# Engineering a nanobody against an ArsR family regulator

The target is a bacterial ArsR family transcriptional regulator.

Target sequence: MGDQAIDTFRSCIPLFHALGDPARQDIILLLAETERLTVNEIADQSRLSRPAISHHLKILKDQGLVVTEQQGTKRFYSLTLEDSVSMLKKLISLVEETCM

Starting nanobody, numbered sequentially along the chain: EVQLLESGGGLVQPGGSLRLSCAASGRSLSSYGIGWFRQAPGKGREFVATISKSSLMIYYGDSVKGRFTISRDNSKNTAYLQMNSLRAEDTAVYYCAAMELFSLIPEELGKYDYWGQGTQVTVSS

A model of the two together, with the target as the first chain:
């Protein structure tokens, strides 16, 4: 019980870091509104610079929250949340069983 | 491609309430983010509120925050602006607007692709 709960909490650390920034939260919400977008399209709808948007997208991609697809010269980003949602559900279940 | 028609404007006393409607035709409103802007005589268009197509993102202008509520009902192909605690400064023509790609800069007029003709709201003191 303790080891599984600790391991689950610590497995979520990179996810919380990735989601803990308002700019990255806004990008996730934009991708939820529009199935896929390029860096240019996201930057055009944001107050942030293109390099800043690209940096945030890299963080999201490294954590497995977005995926890319190359079509010609354009790279499209889209959400891929299945694994992250499963991890959070597992954490919530463990908290409910041990702390509530 | 989408046509927008505002309704519900009129004369109201200070402190009163009014609900504006933005009915869409030609296309489903479910494909668009919806914004409300207003223009008082002799002034530029001022951002009032915006709502994304999923309603996950909602923004208000500072002057209306806490008093106005934007909403949408995709089953009726209509968006709404509930205006409470109205003031003389709220007197304006109110415009509904639609955008295909939701923007994190909702006050920028160029982000909206389609516009209605406007409805007059007059708050008489």
């Amino acid at each position: 019980m303790g080891d599984q709960a600790i391991d689950t909490f610590r497995s979520c650390i990179p996810l919380f870091h990735a989601l803990g920034d308002p700019a990255r939260q806004d990008i996730i919400l934009l991708l939820a509104e529009t199935e896929r977008l390029t860096v240019n399209e996201i930057a055009d709808q944001s107050r942030l610079s293109r390099p800043a948007i690209s940096h945030h997208l890299k963080i999201l991609k490294d954590q497995g929250l977005v995926v890319t697809e190359q079509q010609g010269t354009k790279r499209f980003y889209s959400l891929t949340l299945e694994d992250s949602v499963s991890m959070l559900k597992k954490l919530i279940s463990l908290v409910e069983e041990t702390c509530m | 491609e989408v046509q927008l028609l505002e309704s519900g404007g009129g004369l109201v006393q200070p402190g009163g309430s009014l609900r504006l409607s933005c009915a869409a035709s030609g296309r489903s409103l479910s494909s668009y983010g919806i914004g409300w802007f207003r223009q008082a005589p002799g002034k530029g268009r001022e951002f009032v509120a915006t709502i994304s197509k999923s309603s996950l993102m909602i923004y208000y202008g500072d002057s209306v925050k806490g008093r106005f509520t934007i909403s949408r009902d995709n089953s009726k192909n209509t968006a709404y602006l509930q205006m409470n605690s109205l003031r003389a400064e709220d007197t304006a023509v109110y415009y509904c607007a639609a955008m295909e790609l939701f923007s994190l800069i909702p006050e920028e007029l160029g982000k909206y692709d389609y516009w209605g003709q406007g409805t007059q709201v007059t708050v008489s003191s």

All structures and binding effects described here are computed predictions, not measurements.

## CDR2 and the near end of CDR3

Predicted affinity following S52Y + S54N + L101N + F102S turns out far lower than that of the starting nanobody, which remains the incumbent, the best design so far. The binder's Ser52 and Ser54 originally hydrogen-bond to target Glu33, while its Leu101 rests against target Thr34 and Gln45, and its Phe102 against target Leu30. The mutant cannot be placed reliably on the target. Losing the small hydroxyl donors, the nonpolar packing or both could be responsible.

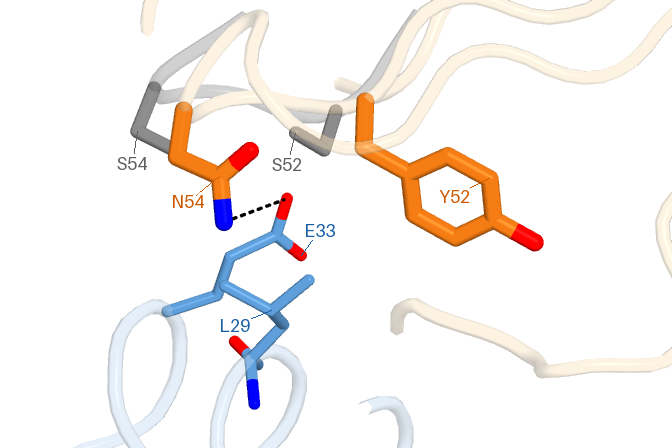
S54N and S52Y near target Leu29 and Glu33, with old side chains in gray, new ones in orange and target residues in blue. The close-ups each come from a single predicted structure, whose polar contacts are dashed; the text goes by what most predictions agree on, which may be fewer bonds.

Set against the incumbent, K53N + S54K is predicted to bind better, and both mutations are carried forward. Binder Asn53 keeps only a backbone hydrogen bond to target Glu33. Binder Lys54 gives up serine's side-chain bond to that glutamate but keeps the backbone bond, packs against it and bonds to the backbone of target Ala32. The binder's Leu56 also engages both residues now, so a broader grip may explain the gain.

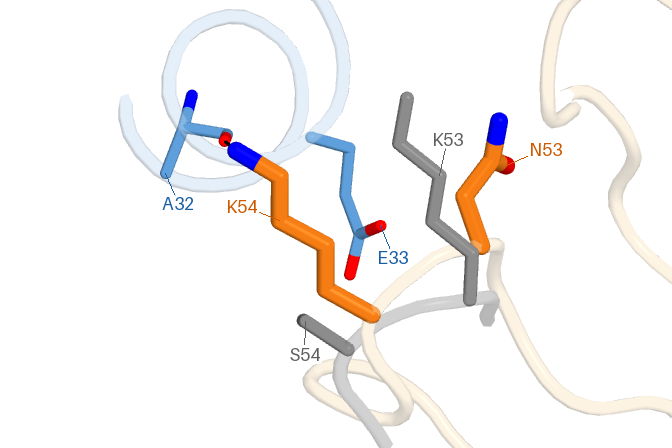
S54K and K53N beside target Ala32 and Glu33.

Taken as a set, K54S + L101Y + I105L + E107Y appears to strongly disfavor modelled binding. With serine back at binder position 54, the Leu56 contacts disappear, suggesting that they depend on Lys54. Binder Tyr107 loses the salt bridge to target Arg47, and position 101 shifts from target Glu41 and Gln45 to Thr34 and Leu37. The binder's Leu105 still packs, so the losses around positions 54 and 107 are the likelier causes.

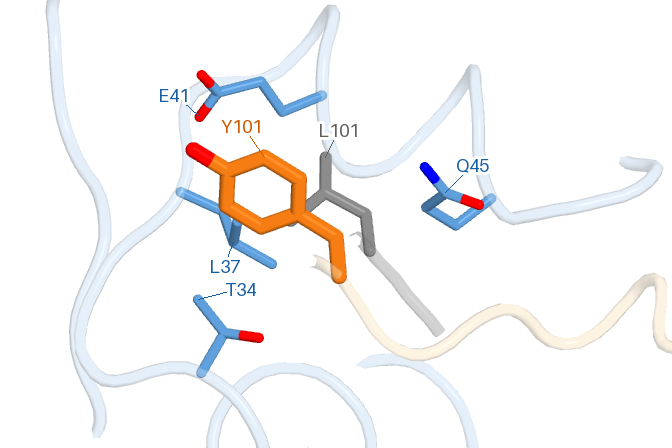
L101Y with target Thr34, Leu37, Glu41 and Gln45.

The predicted interface for L101H + F102T is about as good as that of the incumbent, which stays. Binder His101 only grazes target Gln45, where leucine packs against both Glu41 and Gln45. Binder Thr102, however, settles against target Leu30 and Glu33, whereas the incumbent's phenylalanine makes only glancing contact. This gain may offset the loss at 101 and the contacts shed by binder Met57 and Leu104.

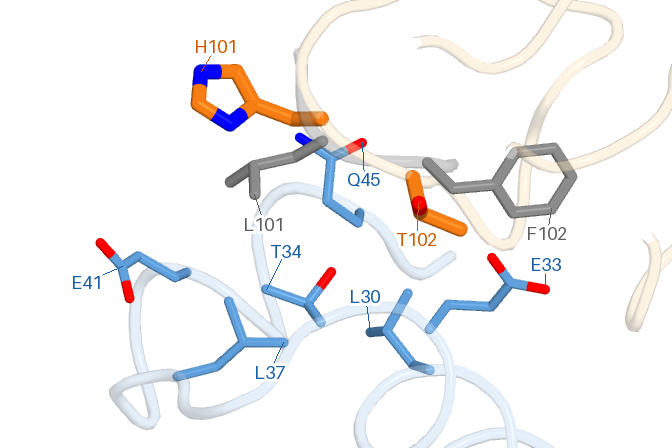
F102T and L101H with target Leu30, Glu33, Thr34, Leu37, Glu41 and Gln45.

## The middle of CDR3 and the CDR2 turn

With S55K + L56A + S103M + I105E in place, predicted binding falls sharply, and no dependable complex emerges. In the incumbent, Ser103 hydrogen-bonds to target Gln45, Ile105 lies against target Ser46 and Arg47, and Leu56 covers target Ala32 and Glu33. The mutations remove a hydroxyl, add charges and shorten a packing side chain, plausibly weakening both loops at once.

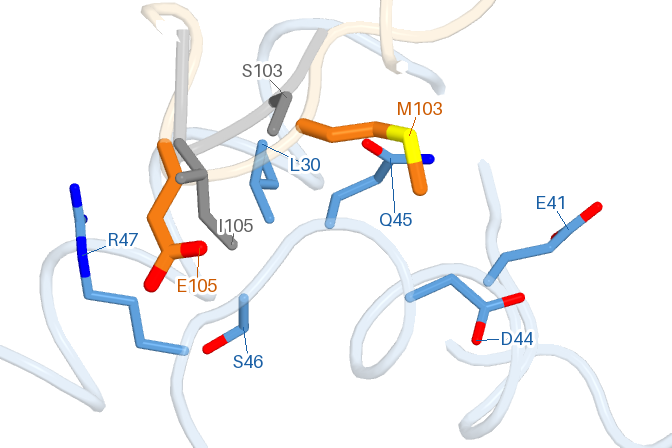
I105E and S103M, laid onto the incumbent's pose, with target Leu30, Glu41, Asp44, Gln45, Ser46 and Arg47.

S55A + E100K gives a binder expected to be on par with the incumbent, and it is not retained. Binder residue 55 only brushes target Glu33 as either serine or alanine, and residue 100 makes no lasting contact with either charge. Their peripheral placement probably explains why even a charge reversal is tolerated.

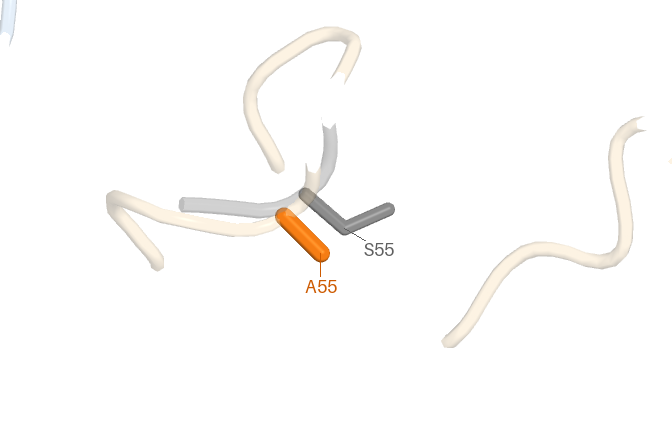
S55A, with no target residue near enough to draw.

Computed affinity following S103L + I105R turns out much lower, with no trustworthy binding geometry. Leucine cannot reproduce the side-chain hydrogen bond from binder Ser103 to target Gln45. Arginine at 105 would put a positive charge beside target Arg47, where isoleucine offers a neutral surface. The two effects cannot be separated here.

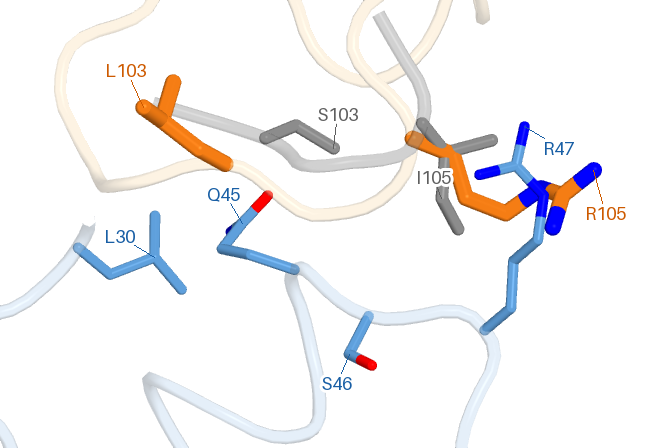
I105R and S103L, overlaid on the incumbent's pose, with target Leu30, Gln45, Ser46 and Arg47.

Compared with the incumbent, N53S + F102P + S103D + L104K is predicted to be far worse, and its placement is uncertain. Binder Leu104 normally packs against target Asp26, Leu30 and Ser46 while its backbone bonds to Gln45 and Arg47. Lysine would bring a charge into this close packing. Proline at 102 could also distort the loop, and the Ser103 hydroxyl is again absent.

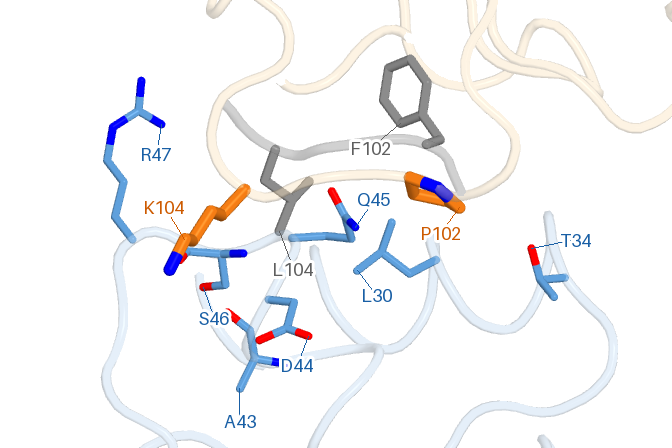
L104K and F102P, laid onto the incumbent's pose, with target Leu30, Thr34 and Ala43 through Arg47.

Taken together, S52R + N53T + S55G + I105E appears to weigh heavily against predicted binding, leaving no well-defined complex. Arginine may be too large for the spot where binder Ser52 bonds to target Glu33, and glycine may loosen the turn. In CDR3, glutamate could in principle pair with target Arg47, but it sacrifices the nonpolar packing of binder Ile105.

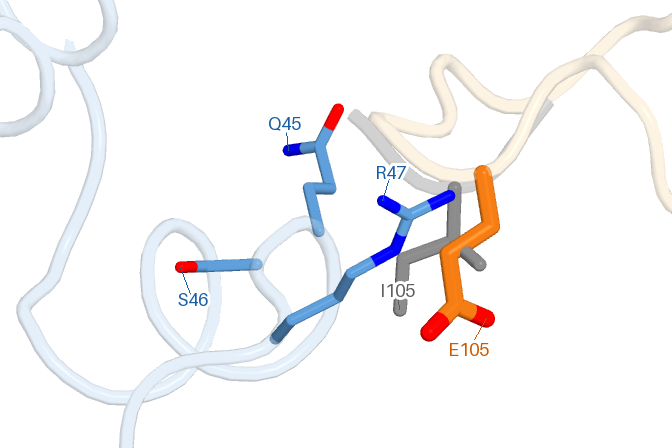
I105E beside target Gln45, Ser46 and Arg47.

The modelled interface for S52A + N53D + K54D + L56Y is far poorer than the incumbent's. All four original binder residues contact target Glu33, and the mutant finds no convincing position. A reasonable inference is that two new aspartates repel this acidic residue just as the hydrogen bond from binder Ser52 is removed. The bulk of tyrosine may add to the difficulty.

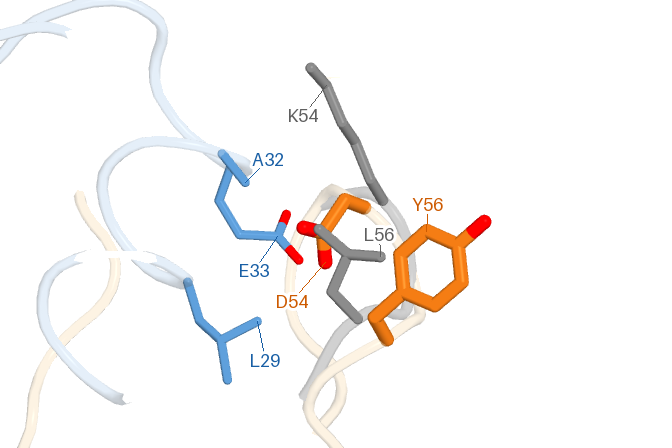
L56Y and K54D, superimposed on the incumbent's pose, with target Leu29, Ala32 and Glu33.

With L56F + F102N + S103Y + I105A in place, expected binding drops steeply, and the new contacts cannot be assigned. Aromatic rings replace binder Leu56, beside target Ala32 and Glu33, and binder Ser103, beside target Gln45. Alanine removes most of the side chain that meets target Ser46 and Arg47. The design may therefore crowd some sites while underfilling another.

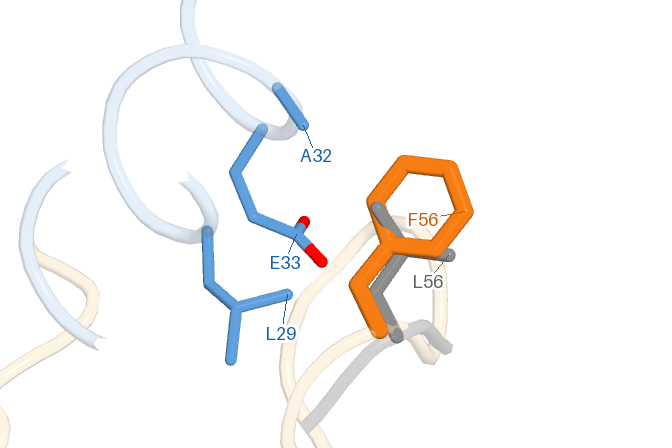
L56F near target Leu29, Ala32 and Glu33.

F102V + S103D yields a binder predicted to be much poorer than the incumbent, with no reliable bound arrangement. Binder Phe102 only skims target Leu30 and Gln45, and threonine, similar in shape to valine, has already been tolerated there. Suspicion thus falls mainly on binder Asp103, whose charged side chain cannot donate a hydrogen bond to target Gln45 as serine can.

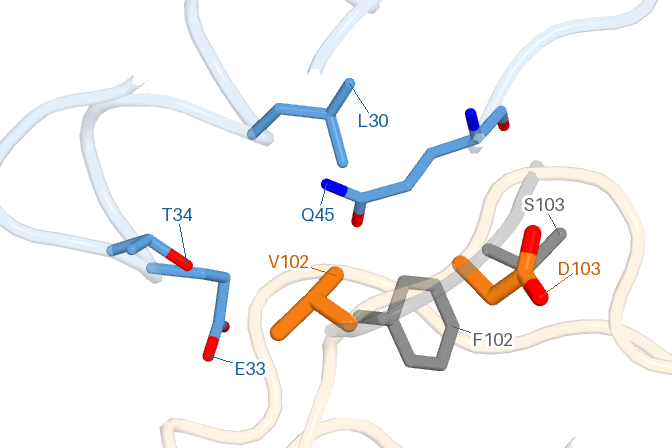
F102V and S103D with target Leu30, Glu33, Thr34 and Gln45.

## Around target Asp44, Arg47 and Glu33

Predicted affinity following I105D + K111R turns out far lower. Binder Arg111 preserves lysine's hydrogen bond to the backbone of target Asp44, and binder Asp105 even forms a salt bridge with target Arg47. However, position 105 no longer packs against target Ser46, binder Ser103 releases target Gln45, and binder Leu104 loses its backbone bond to target Arg47. A new charge pair apparently does not repay the disruption of its neighbors.

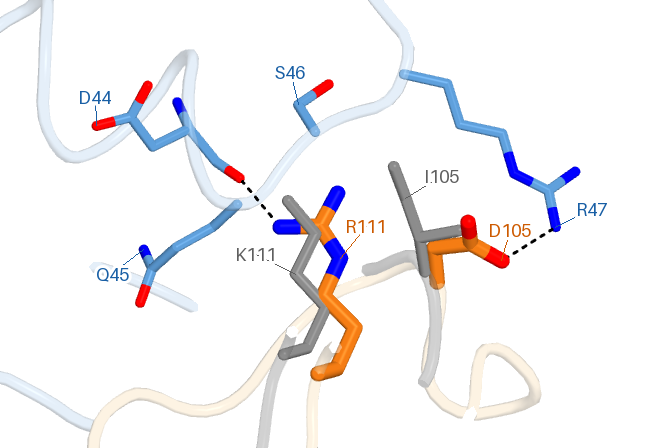
I105D and K111R with target Asp44, Gln45, Ser46 and Arg47.

Relative to the incumbent, S52N + K54I + L104Q + K111Y is computed to be much worse, and its orientation on the target is unresolved. The mutations replace binder side chains that hydrogen-bond to target Glu33 and to the backbones of Ala32 and Asp44. They also put a polar amide where binder Leu104 meets target Leu30. Any of these changes could contribute.

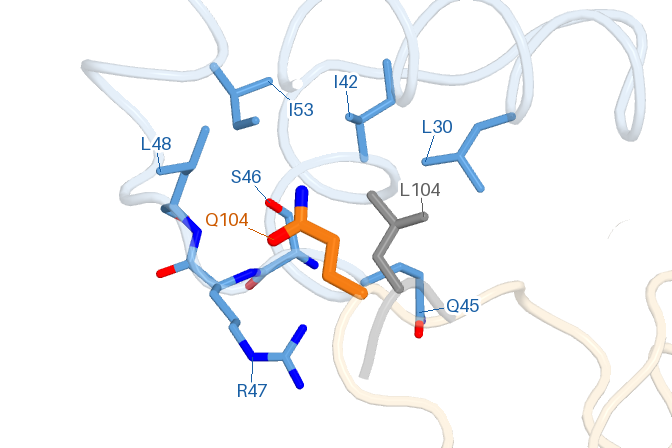
L104Q, laid onto the incumbent's pose, with target Leu30, Ile42, Gln45, Ser46, Arg47, Leu48 and Ile53.

As a group, N53S + S103G + L104P + I105L appears highly unfavorable to predicted binding and gives no credible complex. The backbone of binder Leu104 bonds to target Gln45 and Arg47, whereas proline has no amide hydrogen to donate. Glycine next door removes the Ser103 hydroxyl and adds flexibility. Together they probably disturb the main-chain shape that fits this target loop.

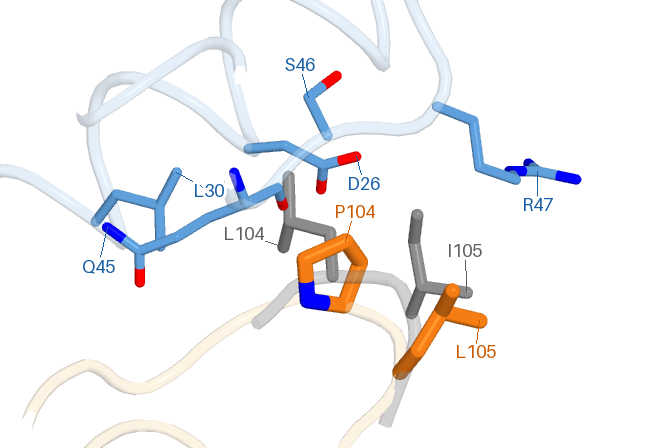
L104P and I105L with target Asp26, Leu30, Gln45, Ser46 and Arg47.

The computed interface for S52A + E107D is worse than the incumbent's, though the setback is less severe. Binder Ala52 still packs against target Glu33 but loses serine's hydrogen bond. Binder Asp107, one methylene shorter than glutamate, scarcely reaches target Arg47, and the salt bridge disappears. A new backbone bond from binder Met57 to target Glu33 seems insufficient to cover these losses and others at Met57 and Leu104.

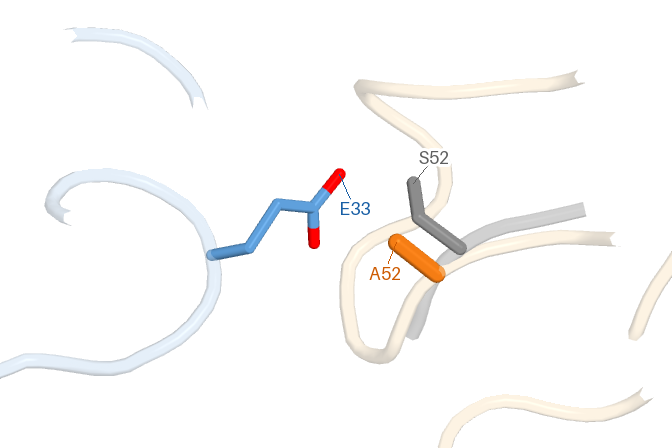
S52A beside target Glu33.

## The target's Leu29–Leu30 patch and the rim

With N53K + S55A + M57L + F102T in place, predicted binding rises, and this design becomes the incumbent. Binder Lys53 keeps the backbone bond to target Glu33, and Ala55 adds another. Binder Thr102 replaces phenylalanine's light touch with packing against target Leu30 and Glu33. Binder Leu57 retains only target Leu29 among methionine's partners, and the binder's Leu101 loses its packing. S55A and F102T have each appeared in neutral designs, so the benefit may come from the other mutations or from the combination.

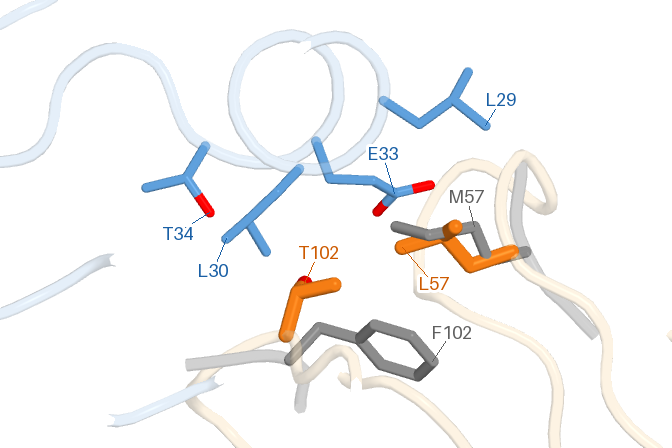
M57L and F102T with target Leu29, Leu30, Glu33 and Thr34.

L29I + L101R + E108L + L109E in the binder is predicted to improve on the incumbent, and all four mutations are kept. Binder positions 29 (in CDR1), 108 and 109 have no persistent target contact before or after. Binder Arg101, like the leucine it replaces, merely grazes target Gln45. The contacts do not explain this gain.

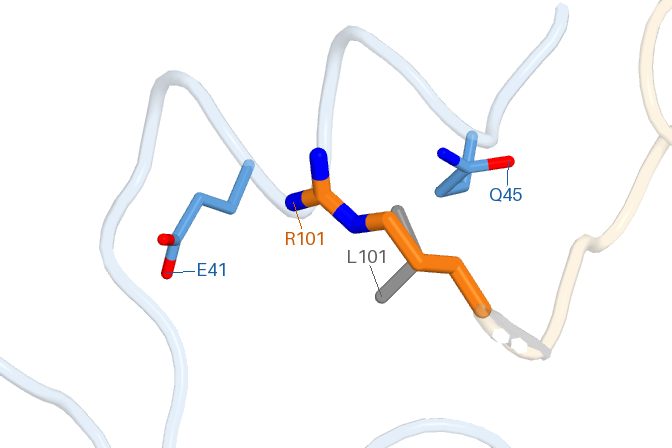
L101R near target Glu41 and Gln45.

Expected affinity following L56H + T102F + S103H + K111S turns out far lower, with no secure placement on the target. Binder Lys111 bonds to target Gln45 and the Asp44 backbone in the incumbent, a reach that serine probably lacks. The histidines may upset the packing of binder Leu56 against target Ala32 and Glu33, and the bond from binder Ser103 to target Gln45. Phenylalanine at 102, present in earlier incumbents, is a less likely cause.

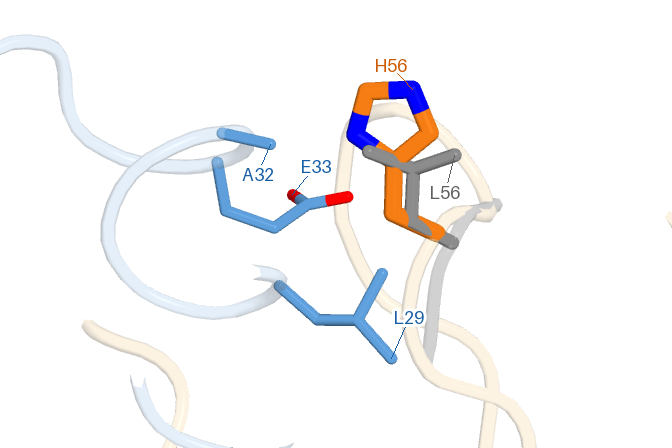
L56H near target Leu29, Ala32 and Glu33.

## The interface as a whole

The best design combines K53N + S54K, then N53K + S55A + M57L + F102T, then L29I + L101R + E108L + L109E, so position 53 returns to its original lysine. It is predicted to bind far better than the starting nanobody, and its interface is modelled with confidence.

Final sequence: EVQLLESGGGLVQPGGSLRLSCAASGRSISSYGIGWFRQAPGKGREFVATISKKALLIYYGDSVKGRFTISRDNSKNTAYLQMNSLRAEDTAVYYCAAMERTSLIPELEGKYDYWGQGTQVTVSS

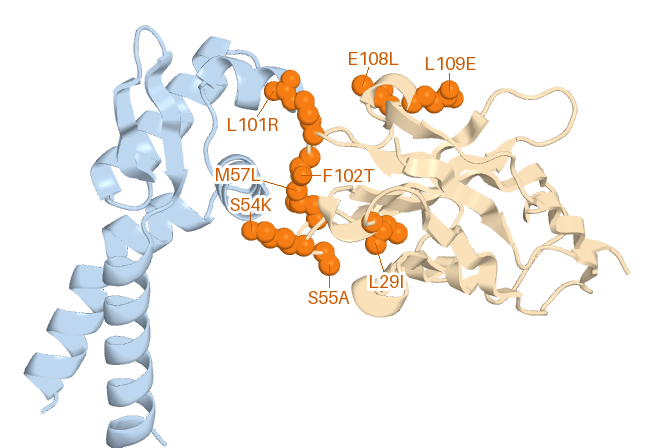
The final complex, with the target in pale blue, the binder in pale orange and side chains that differ from the start as orange spheres.

The predictions favor a binder that holds two patches. At target Ala32 and Glu33, they favor a CDR2 turn with a small hydroxyl at 52, lysine at 54, leucine at 56 and backbone hydrogen bonds from residues 53 through 56. Binder Leu57 and Thr102 extend this contact onto target Leu29 and Leu30, although both positions accept alternatives.

At target Asp44 through Arg47, they favor the original CDR3 contacts: a small hydrogen-bonding Ser103, aliphatic Leu104 and Ile105, a Glu107 long enough to reach target Arg47, and Lys111 bonding to the target backbone. Every design that alters binder position 52, 103, 104, 105, 107 or 111 fares worse, though always with accompanying mutations, so their individual importance is inferred. Binder positions 53, 55, 100 and 101 appear more permissive.

The predictions argue against acidic residues in the CDR2 turn facing target Glu33, bulky replacements for either key serine, aromatic rings at 56, and charge or proline within binder residues 103 to 105. They favor keeping that segment's packing and backbone hydrogen bonds over adding a salt bridge at their expense.